A lone leucine, exposed on a helix and ringed by charged and polar neighbours, is the most distinctive residue at this site on aminopyrimidine aminohydrolase from an Actinomycetes bacterium. An 86-residue minibinder meets the site with its first and third helices. Every structure and binding outcome here is computed, not measured.

Target: MDSFSNQLRDEAVDLWSALPLHPFIKEMATGELPIGKFRFYIDQNLLYLPDYARALAIGIQVSQSAAELKWFTDAVNNIVNVEIPENIELQCRISQLGGEPHHAAAVMAPATLAYTSYLLATAARSDALGILSLILPCAWSYQEIALAHVQDAVDHPVYAEWLRFFSTEEYKSVVDQLCQSVDELADASSTSQLLSASKVFRAGLRLEIAFWDMAYEENHWPDLNPRNKGAS

Starting binder: MSKKEKEKKNNIKELKEFFELLMKDADEDLEGFSEEEKKKIKKEMKEFYEKQLKELEKSEEVTKKKVRKVQSELLIFFYKLLNKYR

Predicted complex (target, then binder):
């Protein structure tokens, strides 16, 4: 409530509160999510994550203190060396359950392209606060989703692992550091910077919801959707 | 000419600048609403802002922290209004 990161969340509570209730998430927690939908998600997320890391790498370039430089460097390292390998492990597990890839799994779907384009374009014109506010929706909402469901989740070899990974103390440390960094930078920021950060954070949550919608519908470009290909 | 009075004056100026920027920037968020809806949203925003400003002006001390809380409340109220008219 007092911190700027909490203000960002409160300002977007309509979007924030919807994420743990998304049908993809609820079905993941109950184990009822069709494996094809999770395969669609994980393939798209593996296309997304390198650009998320690239947006963080722009943070390295704009850093104005040793602490900021270390934080962005550590965050890039975490995506490349921890999160991407975990996503590959989940992809392997869903494949072992018979989750076959979409025939266009190497192509960003519209929602994935919109999100990654927004990440890179926004990071390129942002200061450190703007970049942290841009990437915070993904990191923080993943923790929120995981914490909301992990205790009551069915023991599914893929879905329960996703929920456990994002509910760990290690992941909490990543999110807490991000929020702390946002809070510290906000204290020195102008009115214009604060308003911009609020708008960027809200846009990120819209893109998070759109990404889950895409995965749940398995929605690709019109010419690449499975039903269109199957009919021809 | 006290330090408290100068701080209060500067911080209230910051809030006024924030509100002007928010309303100037609001045109993007208002796309898709009718002209009547846009007019109502802007009127309700101005009324809420003026109420918040009046309460701050009554306070003996107005800190940067108080102003940031009001700025956040303006944004919360704005997005609630958008949802109301959607």
């Amino acid at each position: 409530m007092d911190s700027f990161s909490n203000q960002l969340r409160d300002e977007a509570v309509d979007l924030w509160s919807a994420l743990p209730l998304h049908p993809f998430i609820k079905e993941m927690a109950t184990g009822e999510l069709p494996i094809g939908k999770f395969r669609f998600y994980i393939d798209q997320n593996l296309l997304y994550l390198p650009d998320y890391a690239r947006a963080l790498a722009i943070g390295i370039q704009v850093s104005q203190s040793a602490a900021e430089l270390k934080w962005f460097t550590d965050a890039v390292n975490n995506i490349v060396n921890v999160e991407i390998p975990e996503n590959i492990e989940l992809q392997c597990r869903i494949s072992q359950l018979g989750g076959e890839p979409h025939h266009a799994a190497a192509v960003m779907a519209p929602a994935t392209l919109a999100y990654t384009s927004y990440l890179l374009a926004t990071a390129a014109r942002s200061d450190a606060l703007g970049i942290l506010s841009l990437i915070l929706p993904c990191a923080w909402s993943y923790q929120e989703i995981a914490l909301a469901h992990v205790q009551d989740a069915v023991d599914h070899p893929v879905y329960a692992e996703w929920l456990r990974f994002f509910s760990t103390e290690e992941y909490k440390s990543v999110v807490d550091q991000l929020c702390q960094s946002v809070d510290e930078l906000a204290d020195a920021s102008s009115t214009s910077q604060l308003l911009s950060a609020s708008k960027v954070f809200r846009a990120g949550l819209r893109l998070e919801i759109a990404f889950w919608d895409m995965a749940y519908e398995e929605n690709h470009w019109p010419d690449l959707n499975p039903r269109n290909k199957g009919a021809s | 000419m006290s330090k408290k009075e100068k701080e209060k004056k500067n911080n209230i100026k910051e809030l006024k600048e924030f509100f002007e920027l928010l309303m100037k920037d609001a045109d993007e968020d208002l796309e898709g609403f009718s002209e009547e809806e846009k007019k109502k949203i802007k009127k309700e925003m101005k009324e809420f802002y003026e109420k918040q400003l009046k309460e701050l002006e009554k306070s003996e001390e107005v800190t940067k922290k108080k102003v940031r809380k009001v700025q956040s409340e303006l944004l919360i109220f704005f997005y609630k209004l958008l949802n109301k008219y959607r």

Changes are always in the binder, and the starting sequence is the initial working design.

## Variant 1

We begin with p.Phe18Ser + p.Asp25Glu + p.Ile76Phe. Phe18 rests on target Thr191 and Leu195, Asp25 grazes Leu195 and Lys199, and Ile76 lies against Asp10 and Glu11. Following these changes, the binder is predicted to bind far less tightly. No reliable complex emerges. Serine probably leaves the target's leucine uncovered, though the other changes may contribute.

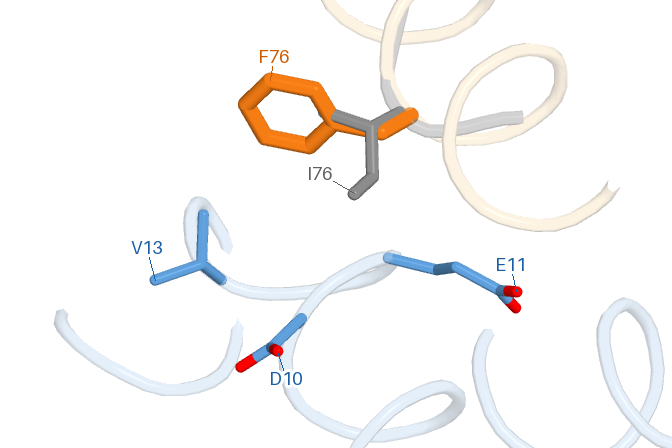
p.Ile76Phe on the earlier design's pose, with the old side chain gray, the new one orange, and target Asp10, Glu11 and Val13 blue. Here and below, any dashes link polar atoms that lie close in one sampled model; the text counts only contacts that most of the models share.

## Variant 2

In p.Glu14Tyr + p.Ser72Ala + p.Leu75Gln, Glu14 starts out hydrogen-bonded to target Thr191 and Ser72 to Glu11, while Leu75 touches Glu11 and Leu195. The predicted verdict is severe impairment, with no dependable placement. Losing both the serine hydroxyl and a hydrophobic partner for Leu195 is a plausible cause.

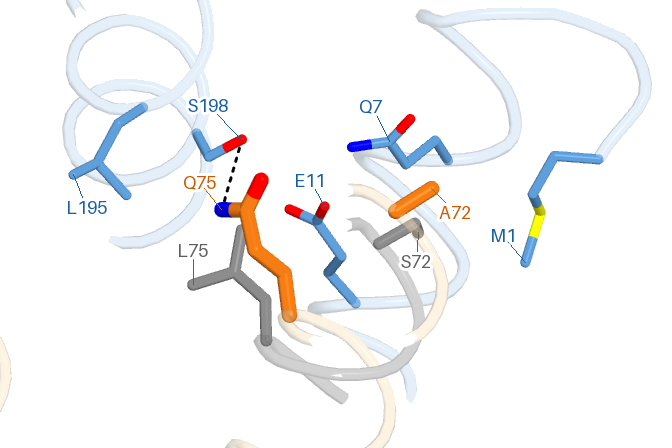
p.Leu75Gln and p.Ser72Ala beside target Gln7, Glu11 and Leu195.

## Variant 3

Next is p.Leu21Gln + p.Asp25Asn + p.Asp29Glu. Leu21 covers target Ser192 and Leu195, Asp25 brushes Lys199, and Asp29 forms a salt bridge with that lysine. Against the working design, this computes as far worse. The binding mode is uncertain, perhaps because helix 1 gives up nonpolar surface and a negative charge together.

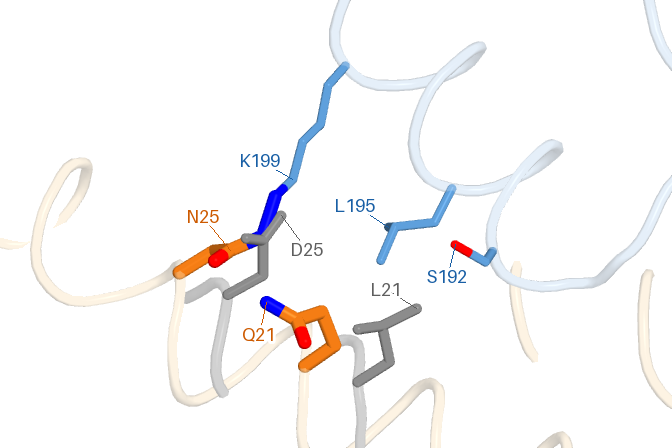
p.Leu21Gln and p.Asp25Asn near target Ser192, Leu195 and Lys199.

## Variant 4

With p.Phe18Tyr + p.Lys69Arg + p.Ile76Lys, the old residues meet target Thr191 and Leu195 (Phe18), Gln7 faintly (Lys69), and Asp10 and Glu11 (Ile76). Following these changes, tighter binding is predicted, and all three enter the working design.

Tyr18 keeps the ring's contacts, Arg69 still only skims Gln7, and Lys76 adds a salt bridge to Asp10, although binder Glu14 loses its hydrogen bond. A positive charge beside the target's acidic pair is the likeliest benefit, but it is not tested alone.

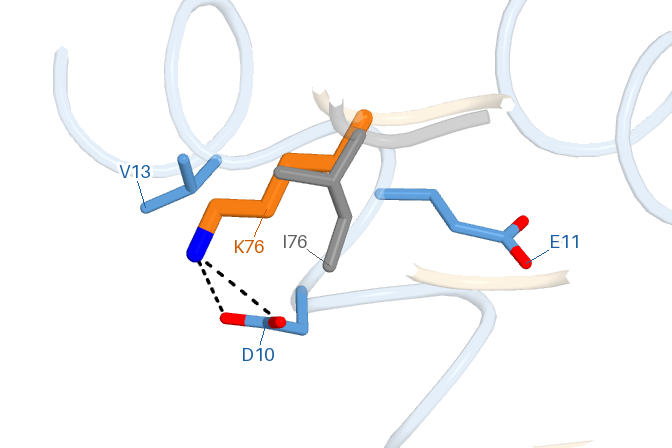
p.Ile76Lys beside target Asp10, Glu11 and Val13.

## Variant 5

Now take p.Glu14Leu + p.Arg68Asn + p.Ser72Gln. Glu14 grazes target Thr191, Arg68 hydrogen-bonds to the Ala186 backbone and leans on Leu194, and Ser72 nestles against Gln7 and Glu11. If these go in, the expected verdict is a large impairment, and no trustworthy complex forms. Asparagine probably lacks arginine's reach, and glutamine may crowd the serine's space.

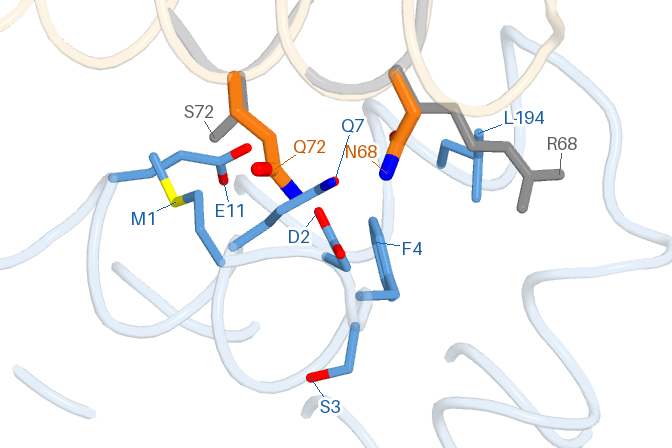
p.Arg68Asn and p.Ser72Gln on the earlier design's pose, near target Gln7, Glu11 and Leu194.

## Variant 6

Before p.Glu14Asp + p.Leu75Tyr + p.Tyr79Asn, Glu14 skims target Thr191, Leu75 touches Glu11, and Tyr79 lies against Arg202. The prediction comes out better than the working design, so all three are kept.

Tyr75 spans Glu11, Leu195, Ser198, Lys199 and Arg202, and Asn79 hydrogen-bonds to Arg202. Binder Asp14 stays marginal, and binder Asp29 loses its salt bridge. The ring probably fills the space between the target's helices better than leucine, though the credit cannot be divided.

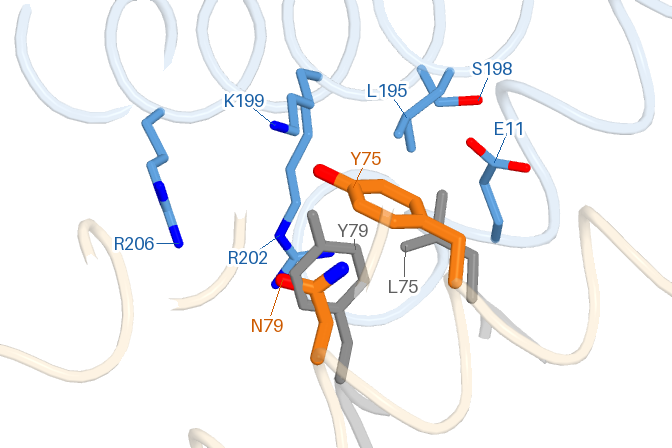
p.Leu75Tyr and p.Tyr79Asn among target Glu11, Leu195, Lys199 and Arg202.

## Variant 7

Here the changes are p.Glu17Ile + p.Leu22Met + p.Asn79Asp. Glu17 contacts target Thr191, Leu22 touches Leu195, and Asn79 hydrogen-bonds to Arg202. Following them, predicted binding is far weaker, with no settled arrangement. Aspartate looks suited to an arginine, but the target's Asp14 is nearby and might repel it. The helix 1 changes could equally be responsible.

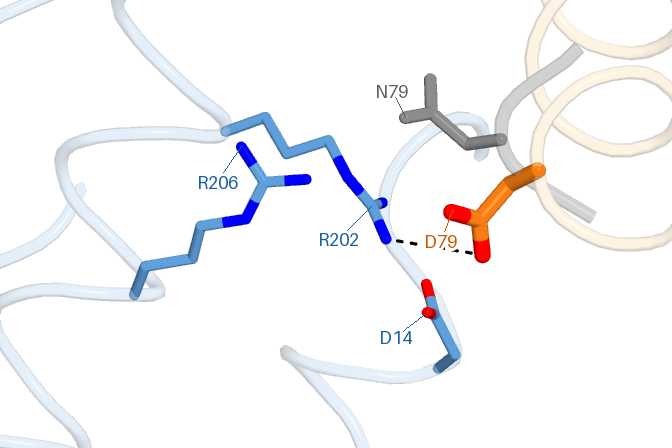
p.Asn79Asp with target Asp14, Arg202 and Arg206.

## Variant 8

Consider p.Glu17Asn + p.Asp25Ala + p.Lys64Met. Glu17 rests on target Thr191, Asp25 now forms the salt bridge with Lys199, and Lys64 hydrogen-bonds to the Asp187 backbone. The computed verdict is severe impairment.

Asn17 and Ala25 hardly reach their partners, and Met64 has no lasting contact. Binder Asp14 settles onto Thr191, but that apparently cannot offset the lost polar links.

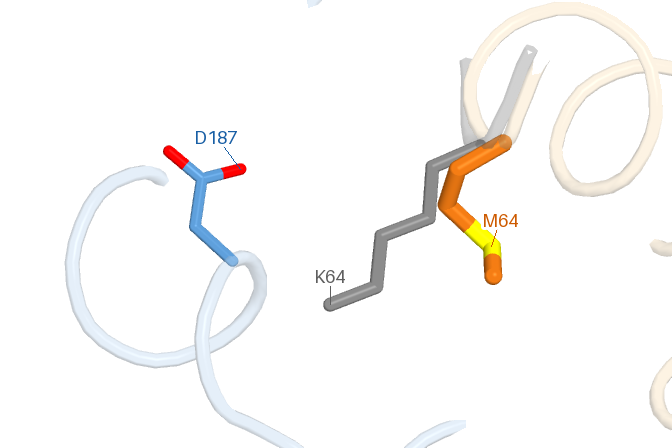
p.Lys64Met near target Asp187.

## Variant 9

In p.Met45Val + p.Gln52Gly + p.Phe78Tyr, the first two positions lie in helix 2 and the third in helix 3, and none steadily touches the target. Relative to the working design, the modelled result is better, and all three carry forward.

The new residues stay off the target too, while binder Leu22 loosens from Leu195 and Tyr75 from Arg202. The contacts do not explain the gain.

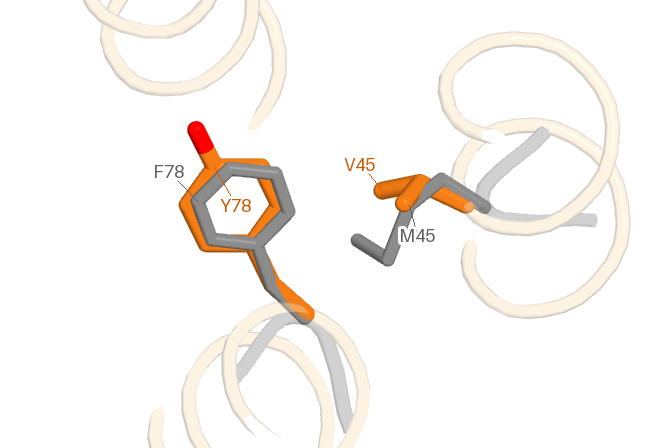
p.Met45Val and p.Phe78Tyr, with no target residue close enough to draw.

## Variant 10

Next comes p.Leu22Ile + p.Asp25Asn + p.Asn79Gln. Leu22 grazes target Leu195, Asp25 pairs with Lys199, and Asn79 bonds to Arg202. Following these changes, the binder is expected to bind less tightly.

Ile22 and binder Leu21 both gain contact with Leu195, and Gln79 preserves the hydrogen bond. Neutral Asn25 cannot form the salt bridge, which makes it the main suspect.

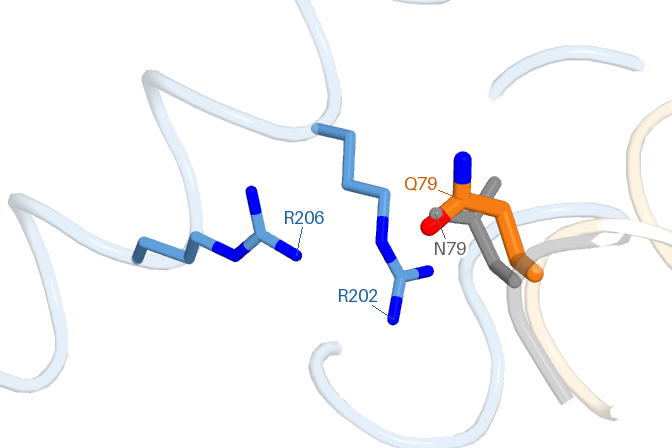
p.Asn79Gln beside target Arg202 and Arg206.

## Variant 11

The set p.Ser72Tyr + p.Tyr75Leu + p.Asn79Asp runs along helix 3. Ser72 bonds to target Glu11, Tyr75 stretches from Glu11 to Lys199, and Asn79 bonds to Arg202. The predicted verdict is a large impairment, without a credible complex. Earlier designs dock with Leu75, so the bulk at 72 or the charge at 79 seems more likely to disrupt the fit.

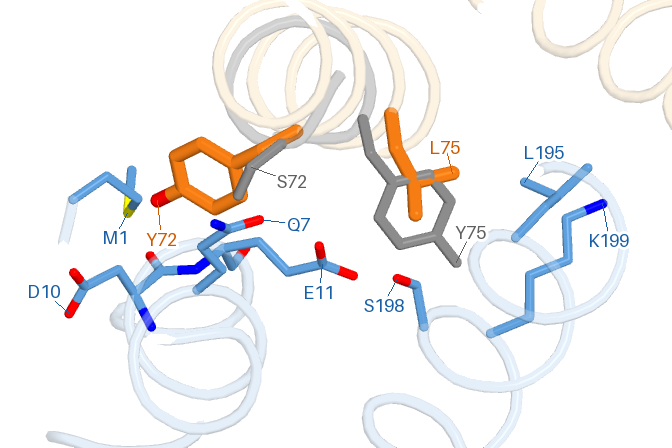
p.Tyr75Leu and p.Ser72Tyr near target Gln7, Glu11 and Leu195.

## Variant 12

On helix 1 we have p.Glu17Met + p.Leu21Phe + p.Asp25Thr. Glu17 touches target Thr191, Leu21 sits against Thr191 and Ser192, and Asp25 pairs with Lys199. Compared with the working design, this is predicted to be far worse, and its position is unresolved. Threonine removes the charge, and phenylalanine may fit poorly against such small target residues.

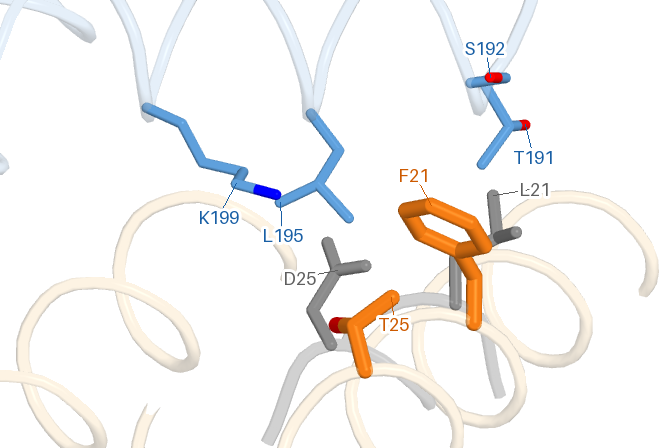
p.Leu21Phe and p.Asp25Thr on the earlier design's pose, near target Thr191, Ser192 and Lys199.

## Variant 13

Take p.Leu21Phe + p.Arg68Thr + p.Tyr75Asp. Leu21 meets target Thr191 and Ser192, Arg68 forms a salt bridge with Asp187 and rests on Leu194, and Tyr75 spans Glu11 to Lys199. Following these changes, much weaker binding is predicted, with no reliable docking. Threonine cannot replace the salt bridge, and Asp75 would put a negative charge beside Glu11 and Leu195, so several causes are plausible.

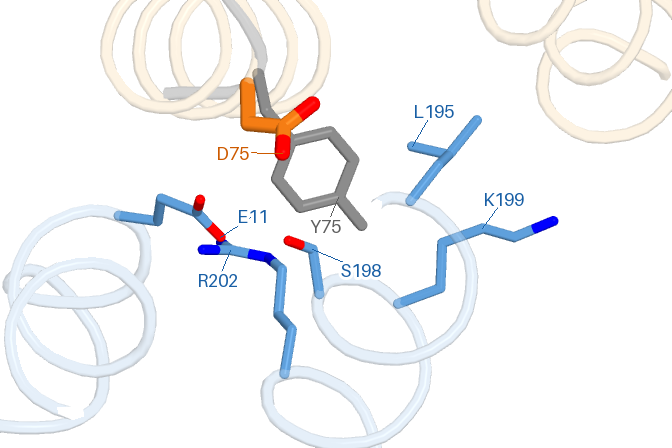
p.Tyr75Asp on the earlier design's pose, among target Glu11, Leu195 and Lys199.

## Variant 14

In p.Asp25Asn + p.Lys65His + p.Tyr75Phe, Asp25 starts paired with target Lys199, Lys65 brushes Gln7, and Tyr75 covers Glu11, Leu195, Ser198 and Lys199. If these are introduced, the expected verdict is impairment.

His65 gains a hydrogen bond to target Asp2, and Phe75 keeps the ring's contacts and adds Arg202. Asn25 again drops the salt bridge, the likeliest cost, although the missing tyrosine hydroxyl could matter too.

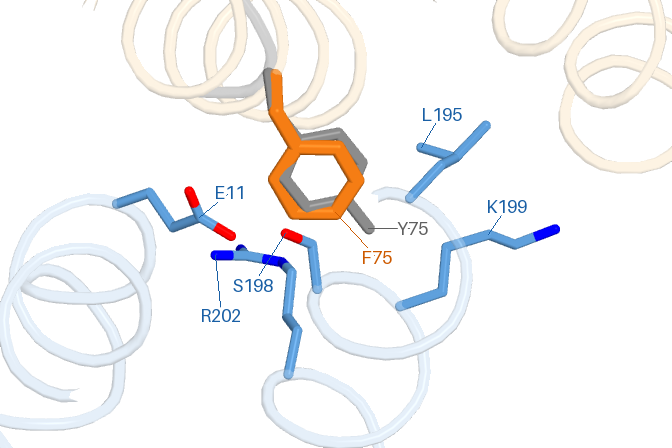
p.Tyr75Phe among target Glu11, Leu195, Lys199 and Arg202.

## Variant 15

Now comes p.Lys65Arg + p.Ser72His + p.Tyr75Trp. Lys65 skims target Gln7, Ser72 fits against Gln7 and Glu11, and Tyr75 bridges Glu11 and Leu195. Next to the working design, the computed result is far worse, with no convincing complex. Enlarging residues on successive helical turns may hold helix 3 away from the target.

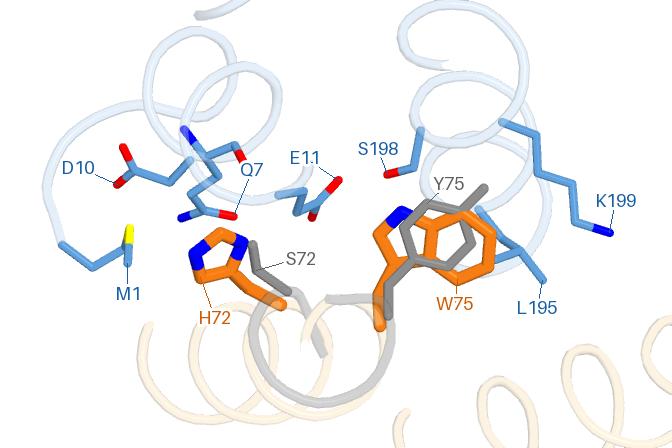
p.Tyr75Trp and p.Ser72His near target Gln7, Glu11 and Leu195.

## Variant 16

For p.Glu37Asn + p.Lys58Asn + p.Asn83Ile, the first two positions lie in helix 2, off the target, while Asn83 hydrogen-bonds to target Asp14. Following these changes, the binder is predicted to bind about as tightly as the working design, which stays in place.

Ile83 only grazes target Asp14 and Arg202. Meanwhile binder Lys76 gains contact with Asp10, and binder Arg86 no longer sits near the like-charged Arg206. Either the hydrogen bond is minor or these shifts offset it.

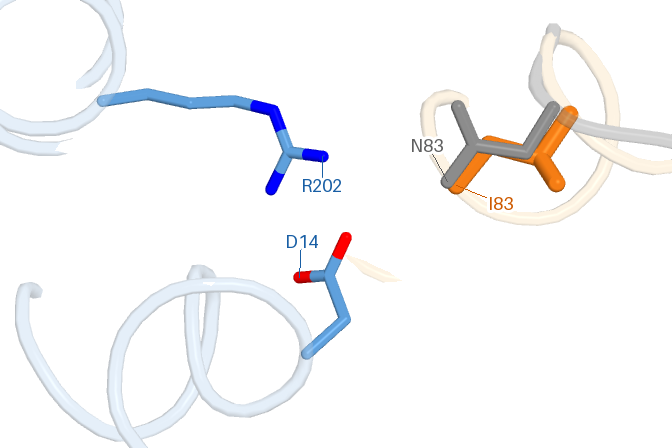
p.Asn83Ile beside target Asp14 and Arg202.

## Variant 17

With p.Lys24Glu + p.Glu37Asn + p.Glu61Lys, the positions lie in helix 1, helix 2 and a loop, none in steady contact with the target. The modelled verdict is essentially no change, and the working design stands. The new residues also stay clear, which probably explains why the charge reversals matter little.

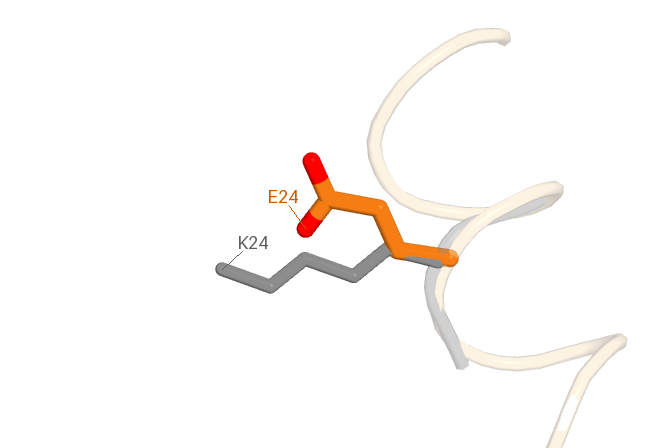
p.Lys24Glu, with no target residue close enough to draw.

## Variant 18

Consider p.Leu21Lys + p.Lys65Ala + p.Tyr75Phe. Leu21 rests against target Thr191 and Ser192, Lys65 brushes Gln7, and Tyr75 spans Glu11 to Lys199. Against the working design, this is predicted to be far worse.

Lys21 shifts to Leu195, Ala65 loses touch, and Phe75 keeps the ring's contacts and adds Arg202. Binder Asp29 regains its salt bridge, but Glu17, Arg68 and Ser72 lose packing against Thr191, Leu194 and Gln7. Phe75 accompanies a milder loss in variant 14, so Lys21 unseating the interface is a reasonable guess.

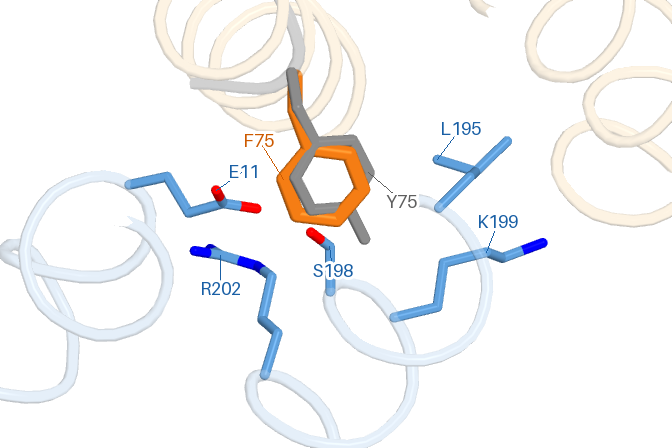
p.Tyr75Phe with target Glu11, Leu195, Ser198, Lys199 and Arg202.

## The resulting design

The best design overall is variant 9, which includes the changes from variants 4 and 6. It has a confidently modelled interface and is predicted to bind far better than the start.

Final binder: MSKKEKEKKNNIKDLKEYFELLMKDADEDLEGFSEEEKKKIKKEVKEFYEKGLKELEKSEEVTKKKVRRVQSELYKFYNKLLNKYR

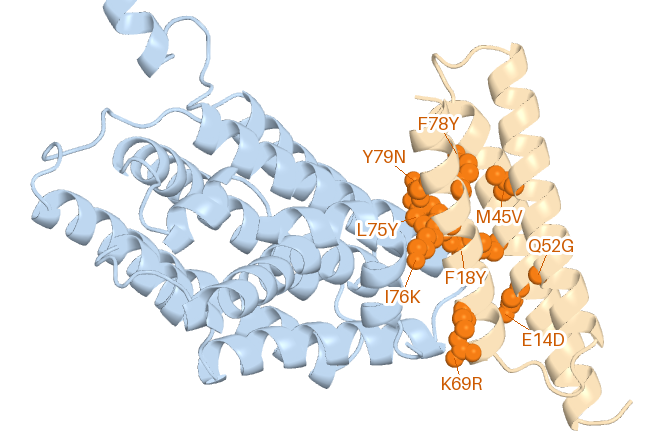
The whole final complex, with the target pale blue, the binder pale orange, and side chains that differ from the start as orange spheres.

## What this target wants

The predictions favor covering the target's Leu195 with aromatic rings, here binder Tyr18 and Tyr75, with Leu21 and Glu17 alongside at Thr191. Around that patch they favor complementary charges: binder Asp25 for target Lys199, Arg68 for Asp187, and Lys76 near Asp10 and Glu11. They also favor a small Ser72 bonding to target Glu11 and a neutral amide at 79 for Arg202. Binder position 83 and the distant surface positions tried look more forgiving.

They disfavor removing the charge at 25 or 68, bulk at 72, small or polar replacements for the rings, an acid at 79, and every replacement tried for Glu17, Leu21 or Ser72. Because the changes always come in groups, each of these single-position preferences remains an inference.